The target is the ribonuclease P protein component from the Parcubacteria group.

Target sequence: MPLHFSLRSTPMEATSFIISVSKKVSKKAVVRNTIKRRIRAILKEFKPSLKAAKYLLIVKPGAELVKGPELKSELGTLFKL

Starting nanobody, numbered sequentially along the chain: QVQLAETGGGLVQPGGARTLSCAASESTFRITDLGWYRQAPGKPRELVAEISRGGRARYGDSLKGRFTISRDNAANTVNLQMNNLAPEDTALYYCNAEVRYGNAFIFYWGQGTQVTVSS

Predicted starting complex, target first:
Amino acid sequence: MPLHFSLRSTPMEATSFIISVSKKVSKKAVVRNTIKRRIRAILKEFKPSLKAAKYLLIVKPGAELVKGPELKSELGTLFKL
Amino acid sequence: QVQLAETGGGLVQPGGARTLSCAASESTFRITDLGWYRQAPGKPRELVAEISRGGRARYGDSLKGRFTISRDNAANTVNLQMNNLAPEDTALYYCNAEVRYGNAFIFYWGQGTQVTVSS
């Protein structure tokens, strides 16, 4: 089953994230920003467990419907946590 | 790039108190969150306390209200007051800063300062 996200990473000393949500996911900026806010909150929970890396998180269509525990589960699988 | 310098670690007796301090090398206005994490040998790193630029604090579940975090934005520092310390609090304590740049954000870690609680 495809995840609603894909992840690219490059090892680095400082951990950084770019969360990419294209207009193909939603034309509405409010929806795209809501998705980013949900993801950032979960990544903050993952912070102590993450390897130091530059992360590019690409959000796929359908992600606007993924929230709460389901979102945390998908992101946990993606970061191997 | 933000550099973080922790001070205040050391040896303390059970029941004792200690204050950790962390100084940030760059402007704090880009730092949205400053806080403390700790790692005991053989255990994962865990949240101790974190405080936002606006002063909202959050604490790790295991602390039972013994720790207080405060932030001085003018001085670029964050302090952790630890009371009633127990051997389980023995750990390397890391300062952490979260910095936001538009659609990106970055976590910076300090080198850590050791707190050892023993009789």
């Amino acid at each position: 089953m495809p995840l609603h996200f894909s992840l690219r990473s490059t090892p680095m000393e400082a951990t950084s994230f770019i969360i990419s949500v294209s207009k193909k996911v939603s034309k509405k900026a409010v929806v795209r920003n809501t998705i980013k806010r949900r993801i950032r909150a979960i990544l903050k929970e993952f912070k102590p467990s993450l390897k130091a890396a530059k992360y590019l998180l690409i959000v796929k269509p359908g992600a606007e419907l993924v929230k709460g525990p389901e979102l945390k589960s998908e992101l946990g699988t993606l970061f191997k946590l | 790039q933000v550099q973080l310098a922790e001070t205040g670690g050391g040896l303390v007796q059970p029941g004792g108190a200690r204050t950790l301090s962390c100084a940030a090398s760059e402007s704090t206005f880009r730092i949205t969150d400053l806080g403390w994490y700790r790692q005991a040998p053989g255990k994962p790193r865990e949240l101790v306390a974190e405080i936002s630029r606006g002063g909202r604090a959050r604490y790790g579940d295991s602390l039972k209200g013994r720790f207080t975090i405060s932030r001085d934005n003018a001085a670029n520092t964050v302090n952790l007051q630890m009371n009633n310390l127990a051997p389980e609090d023995t750990a390397l304590y890391y300062c952490n800063a979260e910095v936001r740049y538009g659609n990106a954000f970055i976590f910076y870690w300090g080198q850590g300062t050791q707190v050892t609680v023993s009789s």

All structures and effects here come from comparing computed predictions, and none has been measured.

Q: What does the swap N103E, in the binder's CDR3 loop, do to the starting design?

A: It is predicted to be harmless, with no gain. N103 only brushes target F17, I18, I19 and K36, while glutamate forms a salt bridge with K36. The new charge pair may do little more than repay the cost of shedding water. The starting design remains the parent sequence, on which the next variant is built.

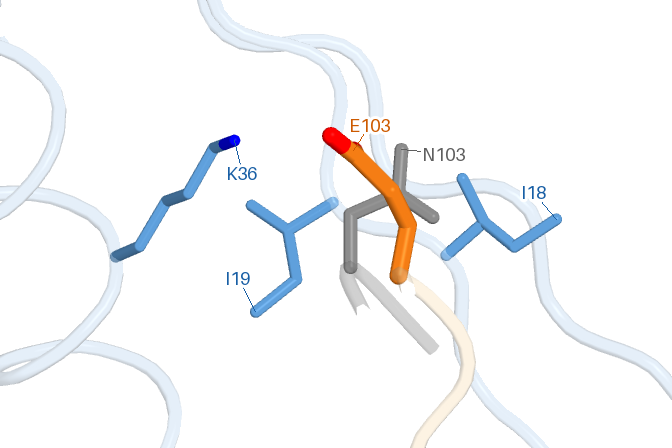
N103E near target I18, I19 and K36, with the old side chain gray, the new one orange and target residues blue. Each close-up shows one of several predicted models, with close polar atoms joined by dashes; the text follows the consensus of the predictions, so the two can differ.

Q: How does R100I, also in CDR3, compare?

A: Predicted binding is stronger. Arginine held a positive charge close to target R40, whereas isoleucine rests against that residue, probably replacing repulsion with nonpolar contact. Nearby, binder N103 gains a backbone hydrogen bond with target I19. This variant becomes the parent sequence.

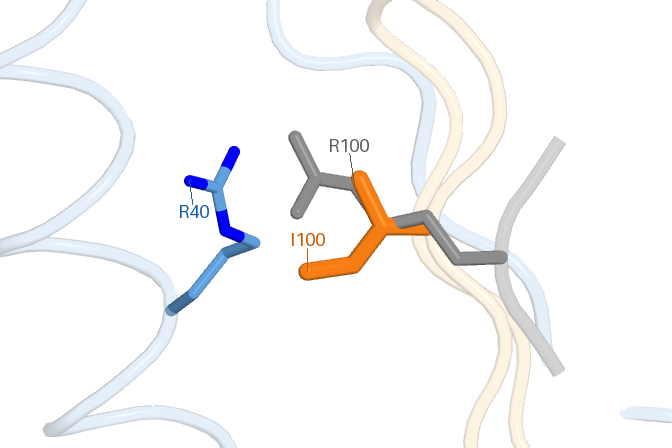
R100I beside target R40.

Q: What comes of F29V+E98D+N103E, with the first swap in CDR1 and the others in CDR3?

A: The combination is predicted to be helpful. Position 29 makes no lasting target contact before or after. E98 formed salt bridges with target K44 and K47, and the shorter aspartate keeps only the link to K47. Position 103 loses its backbone bond to target I19, while binder F107 gains contact with target K44. These contacts do not readily explain the gain, and no single swap can be credited. All three enter the parent sequence.

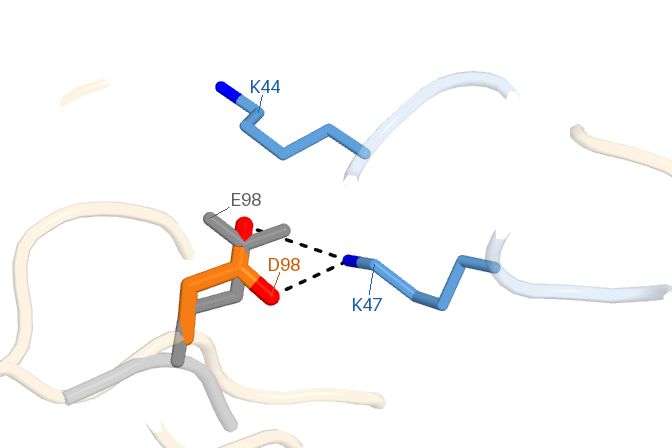
E98D with target K44 and K47.

Q: What happens with A104G in CDR3?

A: It scores below the parent sequence. Alanine and glycine both merely graze target F17 and I18, so the contacts offer little explanation. Glycine may make the loop more flexible just before the stretch that pairs with the target's backbone. A104 stays.

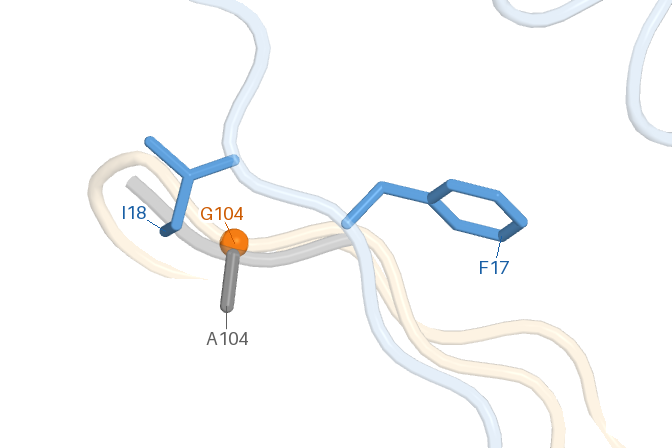
A104G next to target F17 and I18.

Q: How does D98S in CDR3 fare?

A: It is predicted to be advantageous. The salt bridge to target K47 becomes a hydrogen bond from serine. Binder E50 moves its salt bridge from target K44 to K47, and binder D33 settles against K44. With these acids already serving the lysines, a small neutral hydroxyl may fit better than another negative charge. S98 is carried forward.

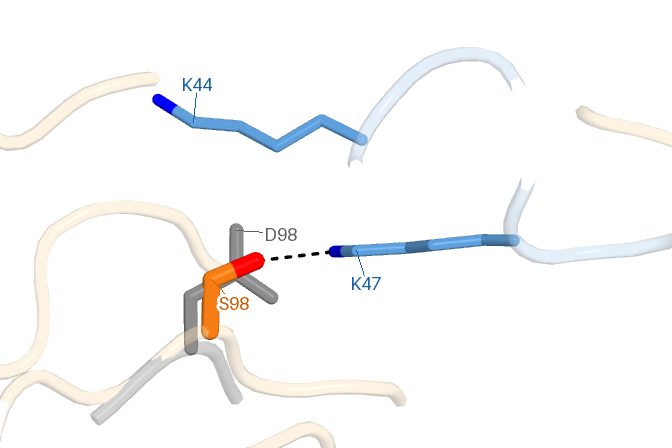
D98S with target K44 and K47.

Q: What is the effect of T32S+S98H+F107W, spanning CDR1 and CDR3?

A: Predicted binding is much weaker. Position 32 has no stable target contact in either form, and histidine loses serine's hydrogen bond to target K47. F107 lay among target T15, F17, L43, K44, K47 and L50; tryptophan keeps all but K44. Binder I100 also loses target R40, and binder F105 loses target L43. The larger rings may crowd their neighbours, though the blame cannot be assigned to one swap. None is kept.

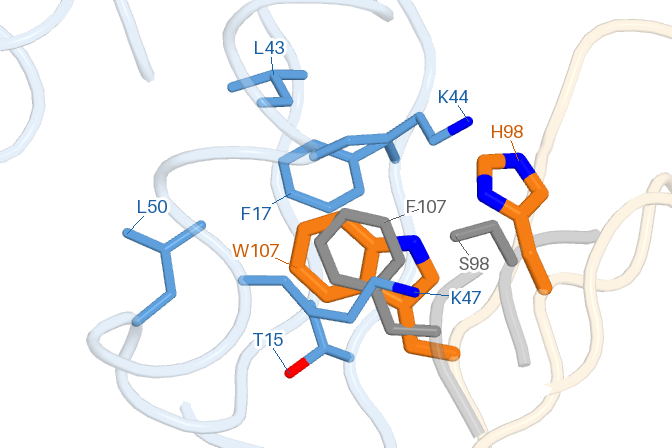
F107W and S98H among target T15, F17, L43, K44, K47 and L50.

Q: What about F107L on its own?

A: It is predicted to be very damaging. Leucine preserves the backbone hydrogen bond to target T15 and still touches T15, F17 and K47, but it no longer reaches L43, K44 or L50. Being hydrophobic is apparently not enough: this space between the target's strand and helix seems to need the reach and flat shape of a phenyl ring.

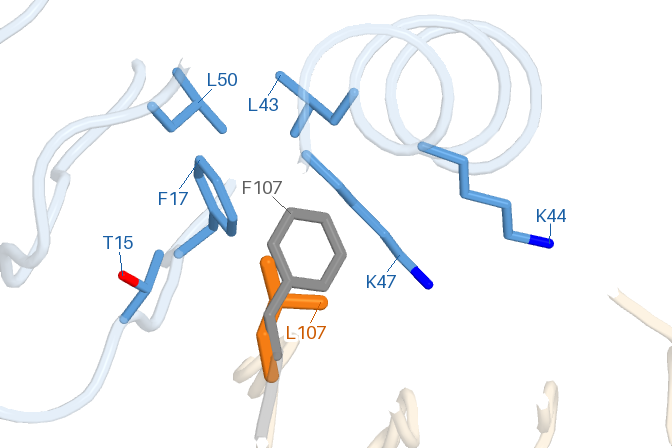
F107L amid target T15, F17, L43, K44, K47 and L50.

Q: And F107Y at the same position?

A: It scores far below the parent sequence. Tyrosine adds a hydrogen bond to the backbone of target L43 but gives up close packing with L43, K44 and L50. Binder I100 and F105 also lose contact with target R40 and K44, respectively. Making room for the hydroxyl probably disturbs a snug fit, and F107 is retained.

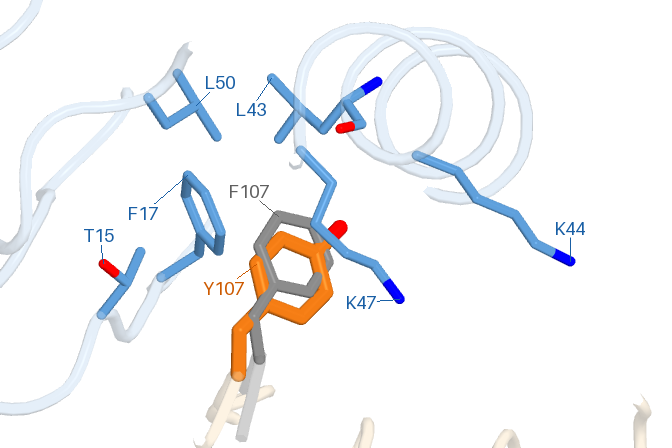
F107Y with target T15, F17, L43, K44, K47 and L50.

Q: Where does I100S in CDR3 stand?

A: It is predicted to be harmful. Serine scarcely reaches target R40, and a new salt bridge from binder E103 to target K36 does not compensate. This suggests that isoleucine contributes through its nonpolar contact, beyond simply lacking arginine's charge. I100 stays.

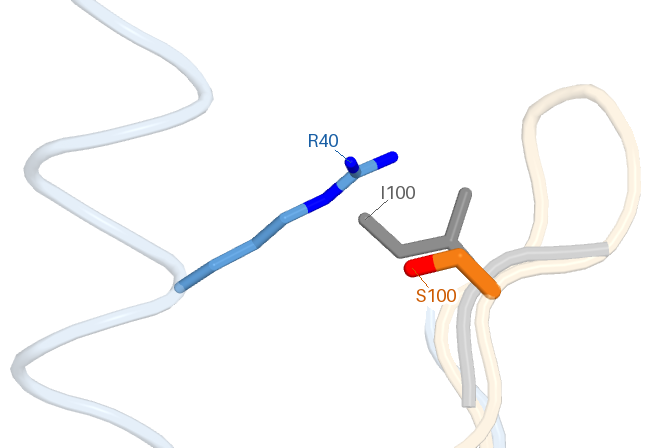
I100S beside target R40.

Q: What follows from S98R+F105V+I106V, all in CDR3?

A: Predicted binding is far weaker. The binder cannot be placed reliably, so its new contacts are unknown. In the parent sequence, S98 bonds to target K47, F105 nestles against target F17, R40, L43 and K44, and I106 lies on target S16. An arginine near the lysines and the loss of an aromatic ring are both plausible causes, but this variant cannot separate them. It is discarded.

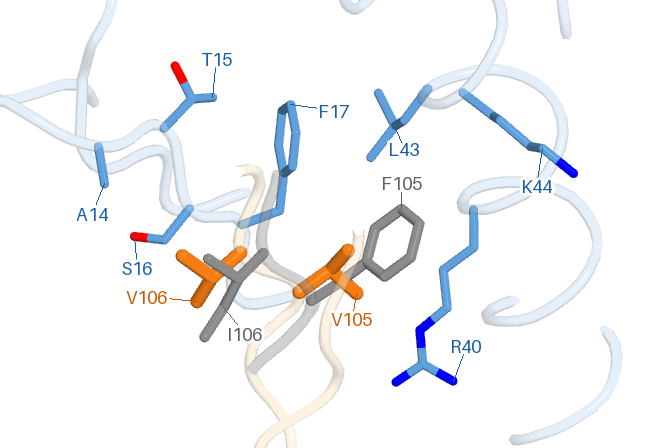
F105V and I106V with target A14 to F17, R40, L43 and K44.

Q: How does N96G, at the base of CDR3, perform?

A: It scores below the parent sequence. Asparagine both lies against target K47 and hydrogen-bonds to it, whereas glycine hardly meets it. The backbone of binder A97 picks up a hydrogen bond to that lysine, but apparently cannot replace the missing side chain. N96 is kept.

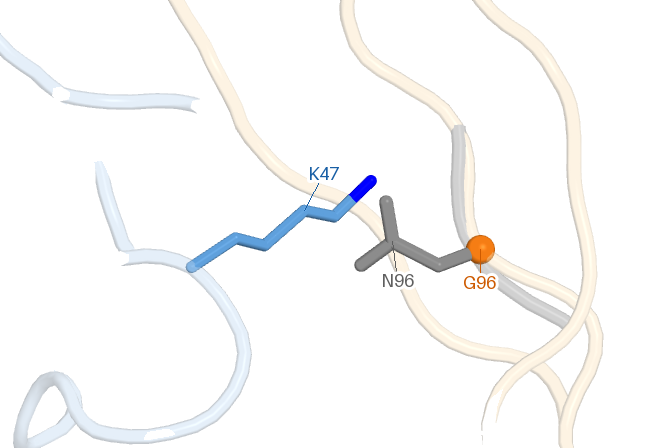
N96G near target K47.

Q: What does F107D do in CDR3?

A: It is predicted to be severely harmful. Aspartate touches only target K44, the backbone bond to target T15 disappears, and the binder shifts position. Binder D33 loses its salt bridge to K44, and binder Y37 moves from target K47 to K44. Despite the nearby lysines, a small charged group seems a poor match for a site lined by target F17, L43 and L50. The swap is dropped.

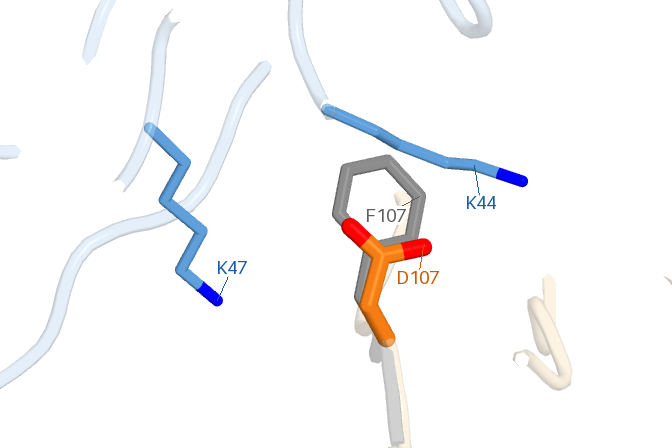
F107D with target K44 and K47, the old binder overlaid on the new pose.

Q: How does I100L in CDR3 compare with the parent sequence?

A: It is predicted to be tolerated, scoring about level. Leucine leans on target R40 as isoleucine does, so the exact branching of this aliphatic side chain seems unimportant. The parent sequence keeps I100.

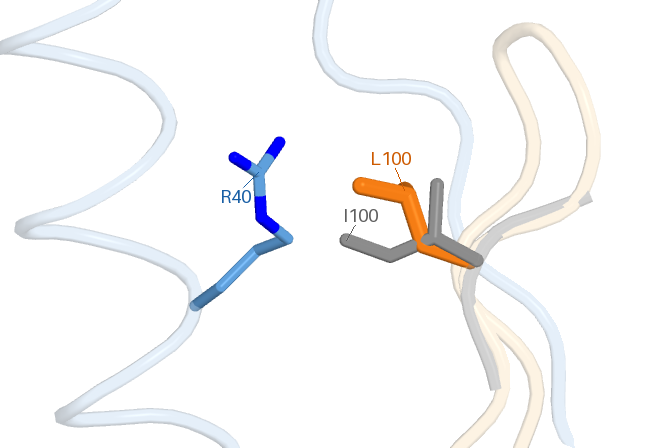
I100L beside target R40.

Q: What is the result of F105W in CDR3?

A: Predicted binding is much weaker. Tryptophan retains the backbone hydrogen bond with target F17 and the contacts with F17, R40, L43 and K44. The losses fall elsewhere: binder D33, I100 and F107 stop packing against target K44, R40 and L43, respectively. The bigger ring may keep its own partners by displacing its neighbours. F105 stays.

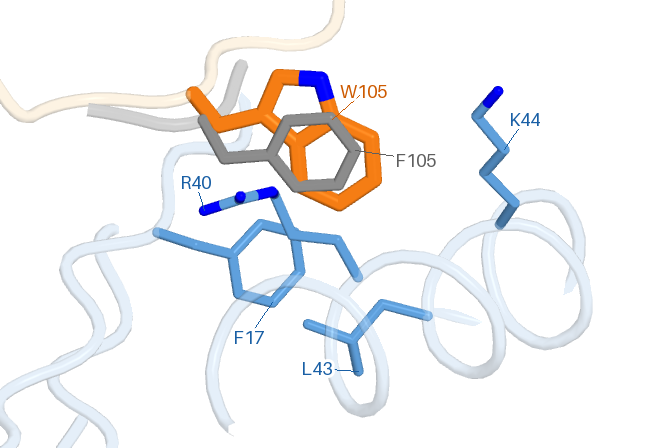
F105W among target F17, R40, L43 and K44.

Q: What happens with T28S in CDR1?

A: It is predicted to be harmless, making no real difference. Neither threonine nor serine engages the target consistently, which probably explains why removing a methyl group goes unnoticed. The parent sequence is unchanged.

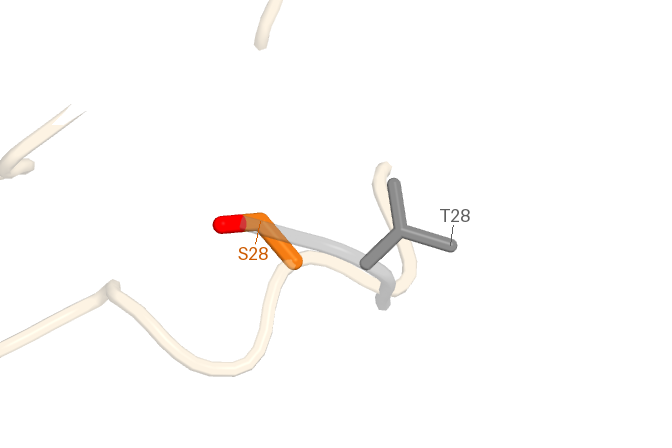
T28S, with no target residue near enough to be drawn.

Q: How does T32P+S98D+I100F, across CDR1 and CDR3, turn out?

A: It is predicted to be damaging. Proline 32, like threonine, has no steady partner on the target. Aspartate 98 forms salt bridges with target K44 and K47, and phenylalanine 100 maintains contact with target R40. However, binder D33 and F105 lose their packing against target K44 and L43, respectively. The result fits the earlier preference for serine over aspartate at 98, although either of the other swaps could contribute. None is adopted.

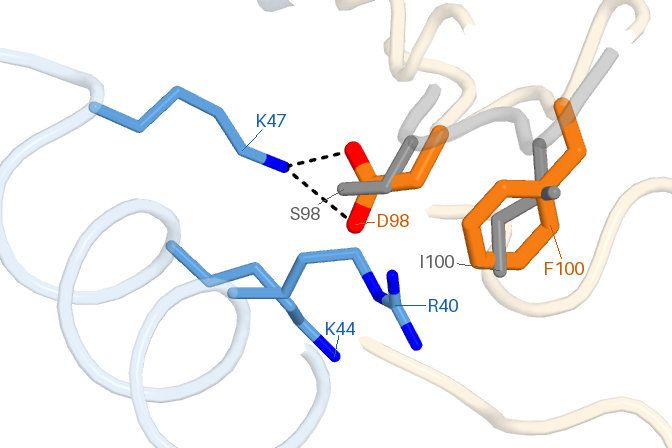
S98D and I100F with target R40, K44 and K47.

Q: What about N96Q in CDR3?

A: Predicted binding is weaker. Glutamine touches and hydrogen-bonds to target K47 just as asparagine does, so its own contacts do not account for the drop. The longer side chain may rearrange the surroundings of that lysine, which gains a hydrogen bond with binder Y37 but also ends up near the positive charge of binder R58. N96 remains.

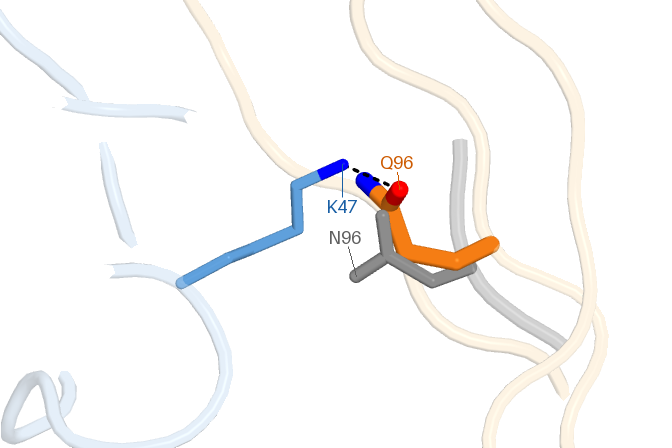
N96Q near target K47.

Q: What is the effect of D33N in CDR1?

A: It scores far below the parent sequence. Aspartate sits against target K44 in a salt bridge, while asparagine offers only a hydrogen bond. Because the side chains are nearly the same size, the negative charge is probably what matters, especially as binder E50 and S98 are both engaged with target K47. D33 stays.

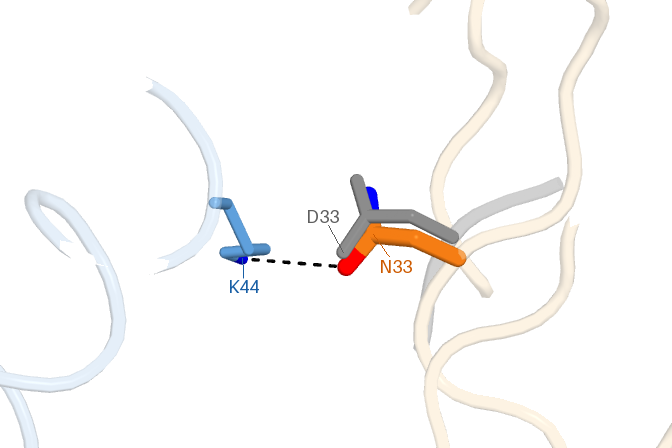
D33N beside target K44.

The best design overall is the variant produced by D98S. It differs from the start by F29V+E98S+R100I+N103E, its predicted binding is much stronger, and its interface is modelled with confidence.

Final sequence: QVQLAETGGGLVQPGGARTLSCAASESTVRITDLGWYRQAPGKPRELVAEISRGGRARYGDSLKGRFTISRDNAANTVNLQMNNLAPEDTALYYCNASVIYGEAFIFYWGQGTQVTVSS

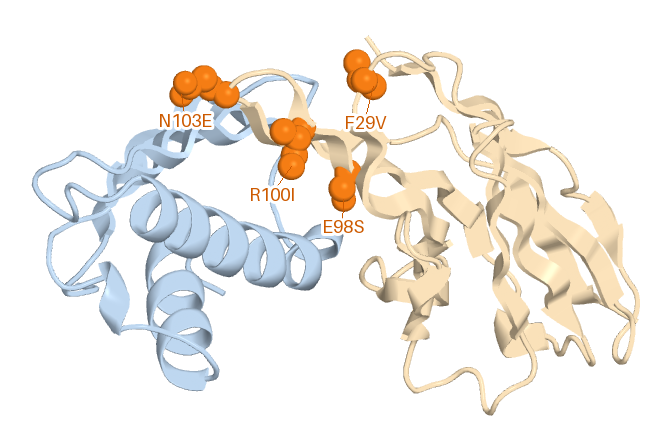
The whole final complex, with the target pale blue, the binder pale orange and side chains that differ from the start as orange spheres.

Against this target, the predictions favor a CDR3 that pairs its backbone with the target strand at T15 and F17 and sets phenylalanines at binder positions 105 and 107 between that strand and the helix. The fit appears exacting: leucine, tyrosine or aspartate at 107, or tryptophan at 105, each carries a large predicted cost. Just before this stretch, alanine is preferred to glycine at 104. Facing target R40, binder position 100 does best with an aliphatic side chain such as isoleucine or leucine, and less well with arginine or serine.

Around the target's lysines, the predictions favor a negative charge at binder position 33 for K44, and the short polar side chains of binder N96 and S98 for K47, which also meets binder E50, Y37 and W109. They argue against putting positive charge beside this basic surface, enlarging rings that already fit, or assuming that another salt bridge must help.